# A nanobody against a Cupriavidus DUF397 protein

The target was a DUF397 domain-containing protein from Cupriavidus. Its binding site combined a strand and adjoining loop with a helical face bearing both acidic and hydrophobic side chains.

Target sequence: MTTLTIVHNGTSLQISGTYCRGYGDSHDEPGQDACFEVERITDSGVDVTHLHDMDEISDLALDAYLADAAFEAGQAADLKRDEVLA

Starting nanobody: EVQLVESGGGLVEAGGSLRLSCVASGLPVIAYSMAWFRQVPGQEREFVSHISPVRGRTYYADSVKGRFTISRDNAKNAMYLQMNELKPDDTAVYYCAADRLVSSTIPDPETYDFWGQGTQVTVSS

Computed backbone of the complex, before any changes:
Amino acid sequence: MTTLTIVHNGTSLQISGTYCRGYGDSHDEPGQDACFEVERITDSGVDVTHLHDMDEISDLALDAYLADAAFEAGQAADLKRDEVLA
Amino acid sequence: EVQLVESGGGLVEAGGSLRLSCVASGLPVIAYSMAWFRQVPGQEREFVSHISPVRGRTYYADSVKGRFTISRDNAKNAMYLQMNELKPDDTAVYYCAADRLVSSTIPDPETYDFWGQGTQVTVSS
Repeated sequence: MTTLTIVHNGTSLQISGTYCRGYGDSHDEPGQDACFEVERITDSGVDVTHLHDMDEISDLALDAYLADAAFEAGQAADLKRDEVLA
Repeated sequence: EVQLVESGGGLVEAGGSLRLSCVASGLPVIAYSMAWFRQVPGQEREFVSHISPVRGRTYYADSVKGRFTISRDNAKNAMYLQMNELKPDDTAVYYCAADRLVSSTIPDPETYDFWGQGTQVTVSS
């Protein structure tokens, strides 16, 4: 369960769900693209899940997840360069 | 310390082209919602173009659609605005801006955390 923040139509929403890693085709099954499966949407603590297009929010949430991952990767690289030998 | 530095502005005749650059330090451009805004003295900043983090979905103001192209180069940590078929109405100071949040609509200028100093574009008739 991962929680993300997006801005949708000028409103800040909290999105809870699960990141689904993409994978290629296999012998028995077709592959799939990466996705974010939305479970809950809240607006200032109020559940508004039923008020939104889940496919649209899922797509935005995937962007937010990937952005957070890219940001964290940059932070880790910076910390490694600044590492001080004990 | 985050810094955004624009370059590439100048004087150009109507119908000409310019390419603006925004080079970032202190933030990874690939992880941010990046945008170009422009401002004429005495007016509010006007949205020009936006590119989303990672997957790079692009959005344009109607007044520039088809003429301007936003792009990103992760290796150089830079964002670009290719401006073609320039018109006198495109004359303005152009700013790059960065925001951590992903948005489905064009954010108000107040939501952007970081701004460059601006670069002047002047289009003569």

All structures and outcomes were computed rather than measured, so every effect on binding should be read as a prediction. Numbering runs sequentially along each chain, not by an antibody scheme. Replacements were made in the working design, the best nanobody so far, and the contact partners named belong to the target.

1. The first design changed valine 54 to histidine, arginine 57 to glycine and serine 104 to asparagine. The valine had touched target Leu66, the arginine had formed salt bridges with Asp59 and Asp63, and the serine had hydrogen-bonded to Val7, His8 and Asn9. It came out far behind in the prediction, with no reliable pose. Lost charge pairing may have contributed.

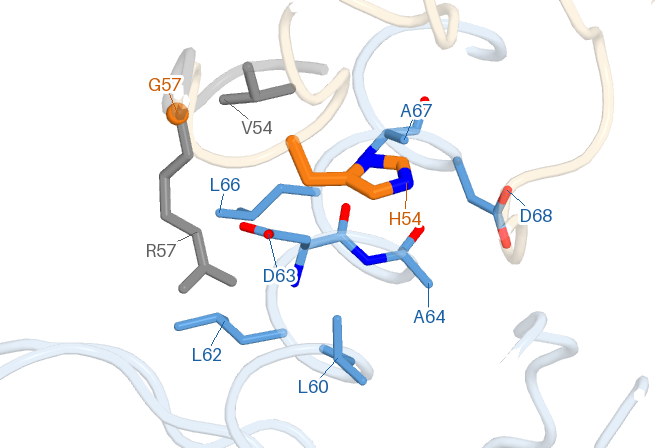
Valine 54 to histidine and arginine 57 to glycine, overlaid on the earlier pose, with old side chains gray, new ones orange and target residues, including Asp63 and Leu66, blue. Only one of the repeated predictions is pictured each time, with dashes for its possible hydrogen bonds; the description keeps to bonds found in a majority of the models.

2. Next came isoleucine 30 to leucine, arginine 57 to methionine and serine 103 to tryptophan. The isoleucine had grazed target Ala70, the arginine had paired with the aspartates, and the serine had hydrogen-bonded to Val7's backbone. The prediction put this design behind. Its placement was uncertain, but methionine lacks the charge and tryptophan the hydroxyl that those bonds used.

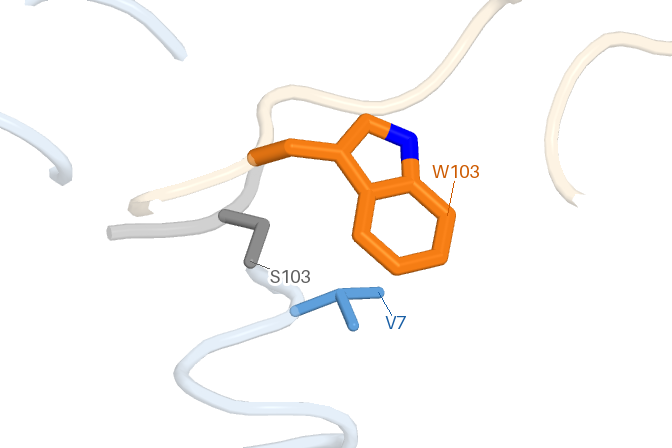
Serine 103 to tryptophan beside target Val7.

3. Isoleucine 30 to tryptophan, proline 53 to glutamine and serine 104 to threonine altered residues lying by target Ala70, Ala67 and His8, respectively. The design fell far behind in the prediction and found no convincing orientation. Threonine retains a hydroxyl, so its extra methyl or either accompanying replacement could have been responsible.

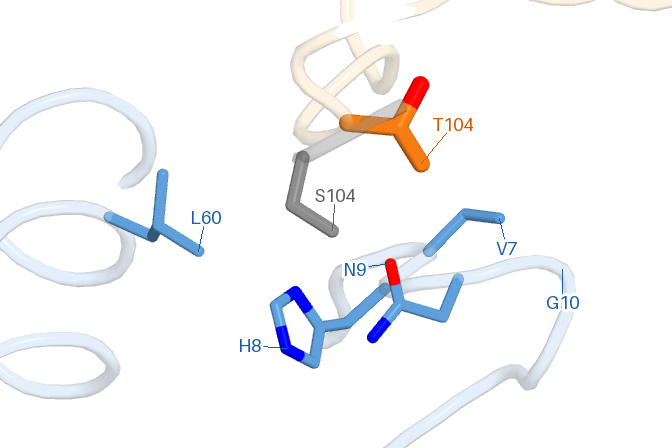
Serine 104 to threonine near target Val7, His8, Asn9 and Leu60.

4. This design combined arginine 57 to lysine, arginine 100 to tryptophan and valine 102 to tryptophan. Binder Arg57 had paired with Asp59 and Asp63, Arg100 had engaged Asp68 and Phe71, and Val102 had bonded to Val7's backbone while touching Asp63 and Ala64. It came out far behind in the prediction. No dependable pose emerged, perhaps because the large rings crowded the helix.

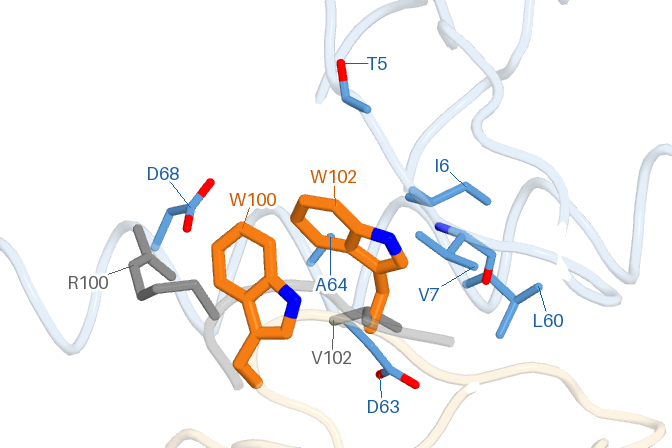
Valine 102 and arginine 100, each to tryptophan, near target Val7, Ala64 and Asp68.

5. Arginine 57 to lysine was joined by leucine 101 to valine and threonine 105 to aspartate. The old residues had met the target's Asp59 and Asp63, Val7, and Asn9, respectively. The design came out ahead in the prediction and became the working design. Binder Lys57 kept the salt bridges, Val101 still touched Val7, and Asp105 added hydrogen bonds to the backbone of Asn9 and Gly10. A carboxylate suits a loop's exposed backbone amides, which plausibly explains the gain, although no replacement was tested alone.

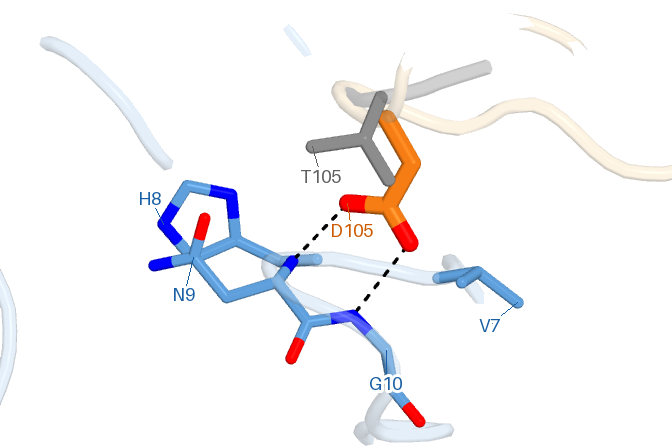
Threonine 105 to aspartate beside target Asn9 and Gly10.

6. The next replacements were serine 52 to glycine, proline 107 to arginine and glutamate 110 to alanine. The serine had only brushed target Asp63, and the others had made no lasting contact. This design came out ahead in the prediction, and all three replacements entered the working design. None of the new residues touched the target steadily, but binder Val101 moved from Val7 to Ile6, and Val102 reached Leu60. Direct contacts did not explain the gain; loop adjustment or a more positive charge facing an acidic target may have helped.

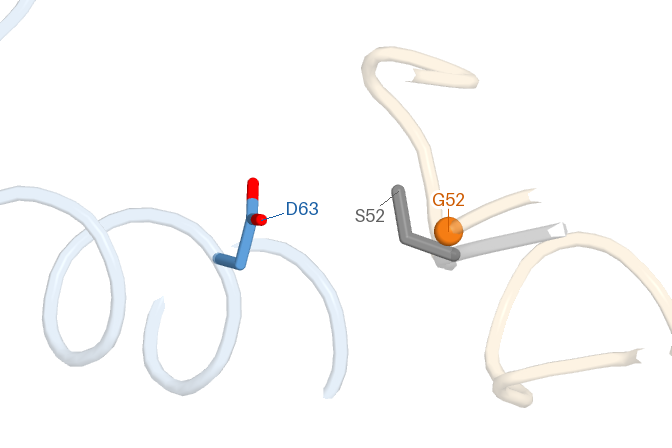
Serine 52 to glycine near target Asp63.

7. Tyrosine 32 to valine, lysine 57 to arginine and valine 102 to tryptophan followed. The tyrosine had rested on target Phe71, the lysine had paired with Asp59, and the valine had sat against Leu60, Asp63 and Ala64. In the prediction, the result was far behind. Binder Arg57 kept the salt bridge and Trp102 reached Ile6 and Ala67, but Trp102 left Leu60, Val32 missed Phe71, and Val101 lost Ile6. The added bulk apparently could not compensate for the packing lost.

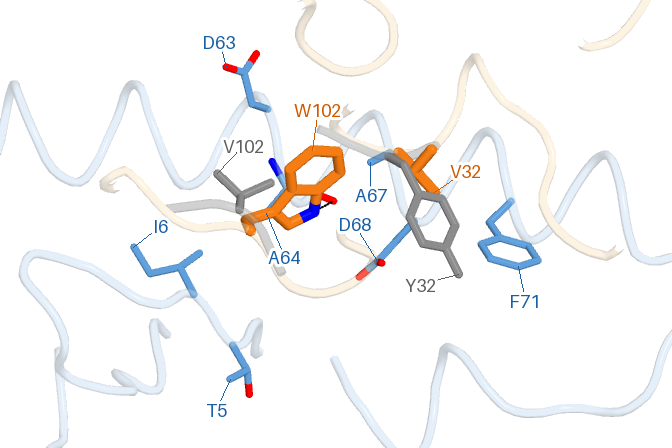
Valine 102 to tryptophan and tyrosine 32 to valine, with target Ile6, Ala67 and Phe71.

8. Another design changed tyrosine 32 to serine, arginine 55 to lysine and valine 101 to tyrosine. The tyrosine had touched target Phe71 and the valine Ile6. The arginine had paired with Asp59 and Asp63, bonded to Asp59's backbone and lain against Leu62 and Leu66. The prediction left it far behind, without a settled pose. Lysine preserves charge but probably could not reproduce arginine's broad hydrogen bonding.

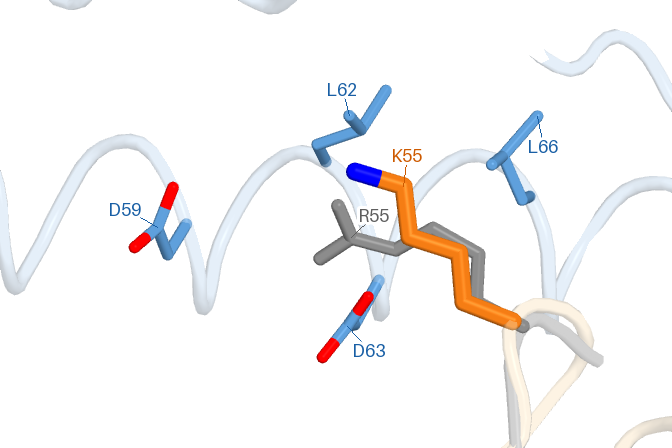
Arginine 55 to lysine among target Asp59, Leu62, Asp63 and Leu66.

9. Alanine 31 to serine, valine 102 to glutamate and serine 103 to asparagine altered contacts with target Ala70 and Phe71, the helix around Asp63, and Val7, respectively. The design came out far behind in the prediction. The pose shifted: binder Ser31 kept its packing, but Asn103 lost the Val7 hydrogen bond and Asp105 released Asn9. Glu102 sat near target Asp63, suggesting repulsion between like charges.

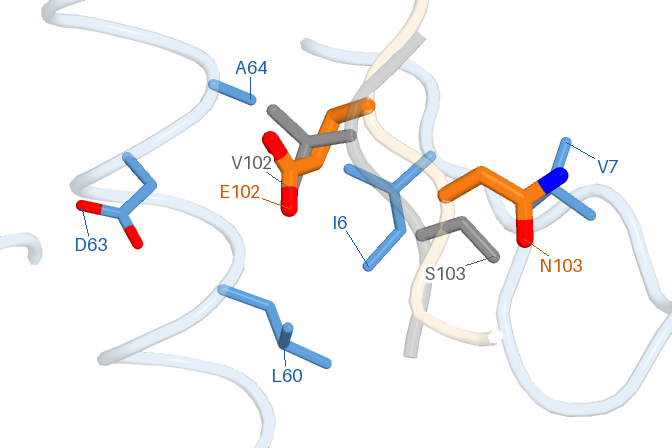
Valine 102 to glutamate and serine 103 to asparagine near target Val7 and Asp63.

10. Isoleucine 30 to threonine and valine 54 to alanine accompanied serine 103 to asparagine. The old residues had skimmed target Ala70, touched Leu66 and bonded to Val7, respectively. This combination came out behind in the prediction. Those neighbors stayed close, and binder Val101 and Val102 gained strand packing, but the hydrogen bond from position 103 vanished and Asp105 again released Asn9. The recurrence suggested that asparagine disturbed the loop's fit.

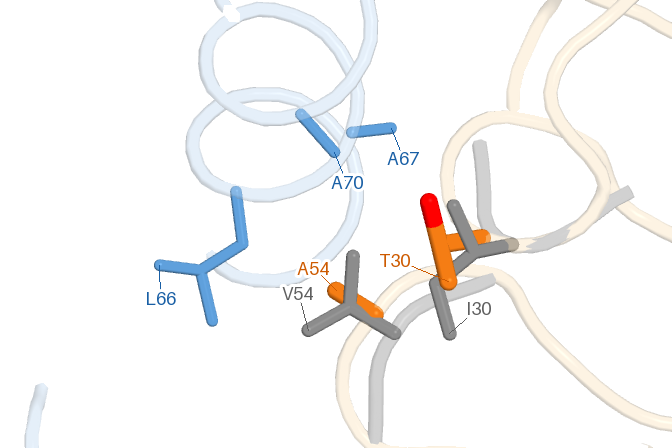
Valine 54 to alanine and isoleucine 30 to threonine near target Leu66 and Ala70.

11. Here the replacements were alanine 31 to glutamine, arginine 55 to phenylalanine and serine 103 to aspartate. The alanine had touched target Ala70 and Phe71, the arginine the helical aspartates, and the serine Val7. The design landed far behind in the prediction and could not be placed reliably. Removing a positive charge while adding a negative one probably suited this acidic surface poorly.

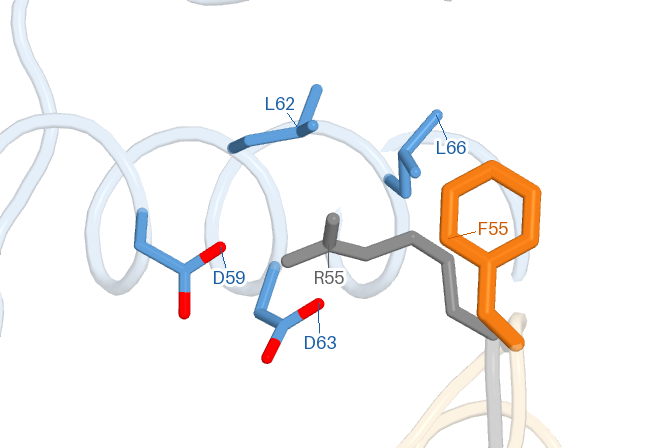
Arginine 55 to phenylalanine, overlaid on the earlier pose, near target Asp59, Asp63 and Leu66.

12. Tyrosine 32 to leucine, serine 103 to phenylalanine and serine 104 to tyrosine were tried together. The tyrosine had met target Phe71, while the serines had hydrogen-bonded along Val7 to Asn9. The prediction placed the design far behind, with its orientation unresolved. Aromatic rings were likely too large where small hydroxyls had approached the strand.

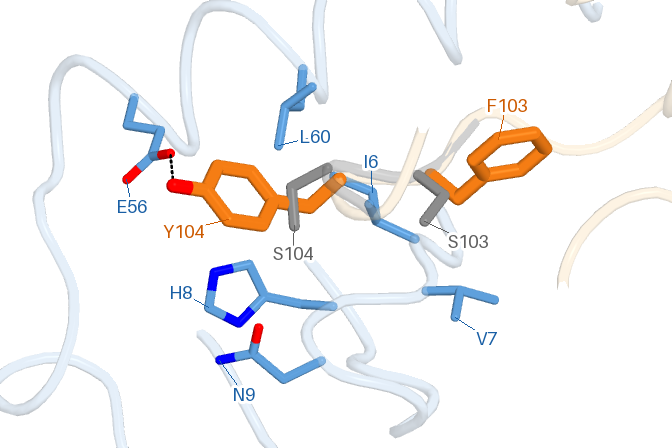
Serine 104 to tyrosine and serine 103 to phenylalanine near target Val7, His8 and Leu60.

13. This design changed valine 54 to histidine, arginine 55 to tyrosine and valine 102 to leucine. All three had contacted the target helix, at residues including Leu66, Asp59 and Ala64, respectively. It finished far behind in the prediction. No clear pose formed, possibly because tyrosine could not supply arginine's salt bridges.

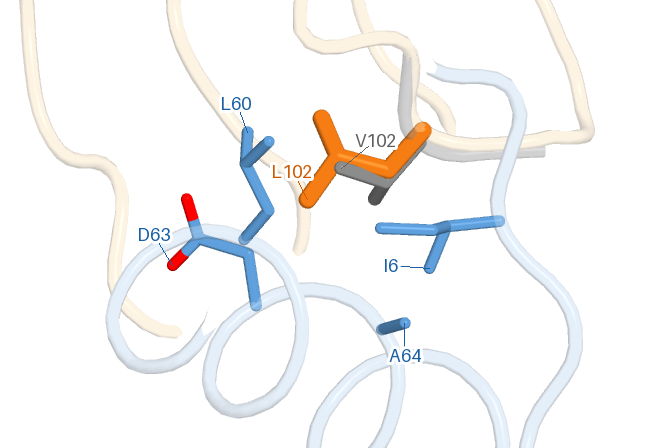
Valine 102 to leucine among target Ile6, Leu60, Asp63 and Ala64.

14. Tyrosine 32 to tryptophan, proline 53 to serine and arginine 100 to lysine came next. The proline had rested on target Ala67, the other two on Phe71, and the arginine had also paired with Asp68. The design came out far behind in the prediction. Binder Trp32 and Lys100 made no persistent contact and Ser53 only grazed the helix, although Val101 regained Val7. Keeping aromatic character or charge was apparently insufficient without the original shape.

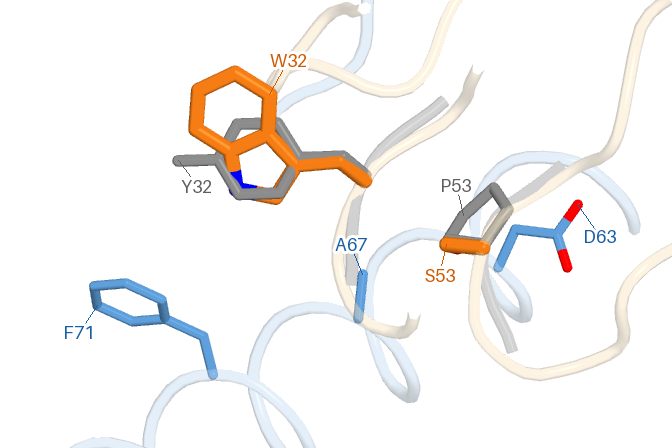
Proline 53 to serine and tyrosine 32 to tryptophan near target Ala67 and Phe71.

15. Arginine 55 to lysine was combined with serine 103 to lysine and serine 104 to arginine. The arginine had engaged target Asp59 and Asp63, and the serines the strand. In the prediction it fell far behind, lacking a trustworthy pose. Even on an acidic target, long cationic chains probably fitted badly at these short-range hydrogen-bonding positions.

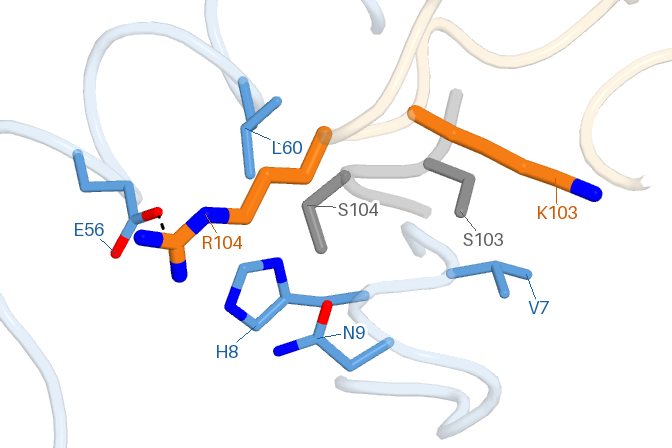
Serine 104 to arginine and serine 103 to lysine near target Val7, His8 and Glu56.

16. Valine 54 to isoleucine, valine 102 to alanine and aspartate 105 to threonine affected contacts with target Leu66, the patch around Leu60, and the loop at Asn9 and Gly10, respectively. The prediction put this design far behind. Its placement was doubtful; alanine may have underfilled the patch, and threonine probably surrendered the loop hydrogen bonds.

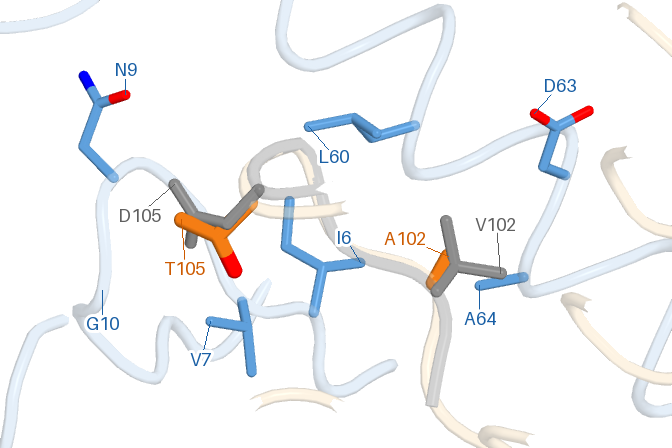
Valine 102 to alanine and aspartate 105 to threonine near target Asn9, Gly10 and Leu60.

17. Alanine 31 to valine, proline 53 to arginine and arginine 55 to valine changed residues that had touched target Ala70 and Phe71, Ala67, and Asp59 and Asp63, respectively. The design came out far behind in the prediction, with no secure pose. An arginine at binder position 53 seemingly could not stand in for the one removed.

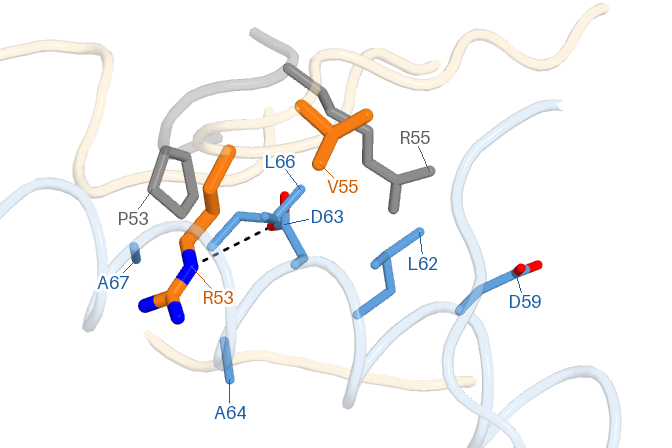
Arginine 55 to valine and proline 53 to arginine near target Asp59, Asp63 and Ala67.

Design 6 was the best overall, far ahead of the start in the prediction, with a moderately confident interface. It carried Gly52, Lys57, Val101, Asp105, Arg107 and Ala110.

Final nanobody: EVQLVESGGGLVEAGGSLRLSCVASGLPVIAYSMAWFRQVPGQEREFVSHIGPVRGKTYYADSVKGRFTISRDNAKNAMYLQMNELKPDDTAVYYCAADRVVSSDIRDPATYDFWGQGTQVTVSS

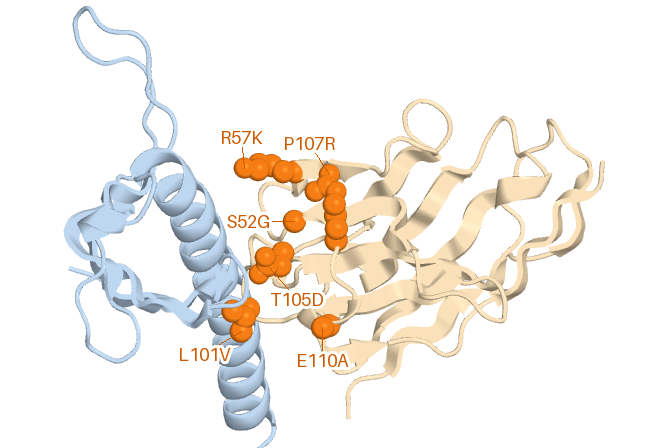
The final complex, with the target pale blue, the binder pale orange and side chains differing from the start as orange spheres.

The predictions favored a binder whose CDR3 followed the target strand with compact side chains. Binder Val102 and Ser104 paired backbone to backbone with target Val7, valines at 101 and 102 supplied modest hydrophobic bulk, serines at 103 and 104 offered small hydroxyls, and Asp105 met the loop backbone. Along the helix, they favored binder Arg55 and a positive residue at 57 facing the aspartates, and Arg100 facing Asp68. Binder Pro28, Ala31, Tyr32, Pro53 and Val54 covered the hydrophobic surface from target Leu66 to Phe71.

Designs fared worse in the prediction when they enlarged either serine, resized or charged Val102, or replaced the binder's Tyr32, Pro53, Arg55 or Arg100, even with similar residues. Because replacements always came in threes, each of these preferences remains an inference.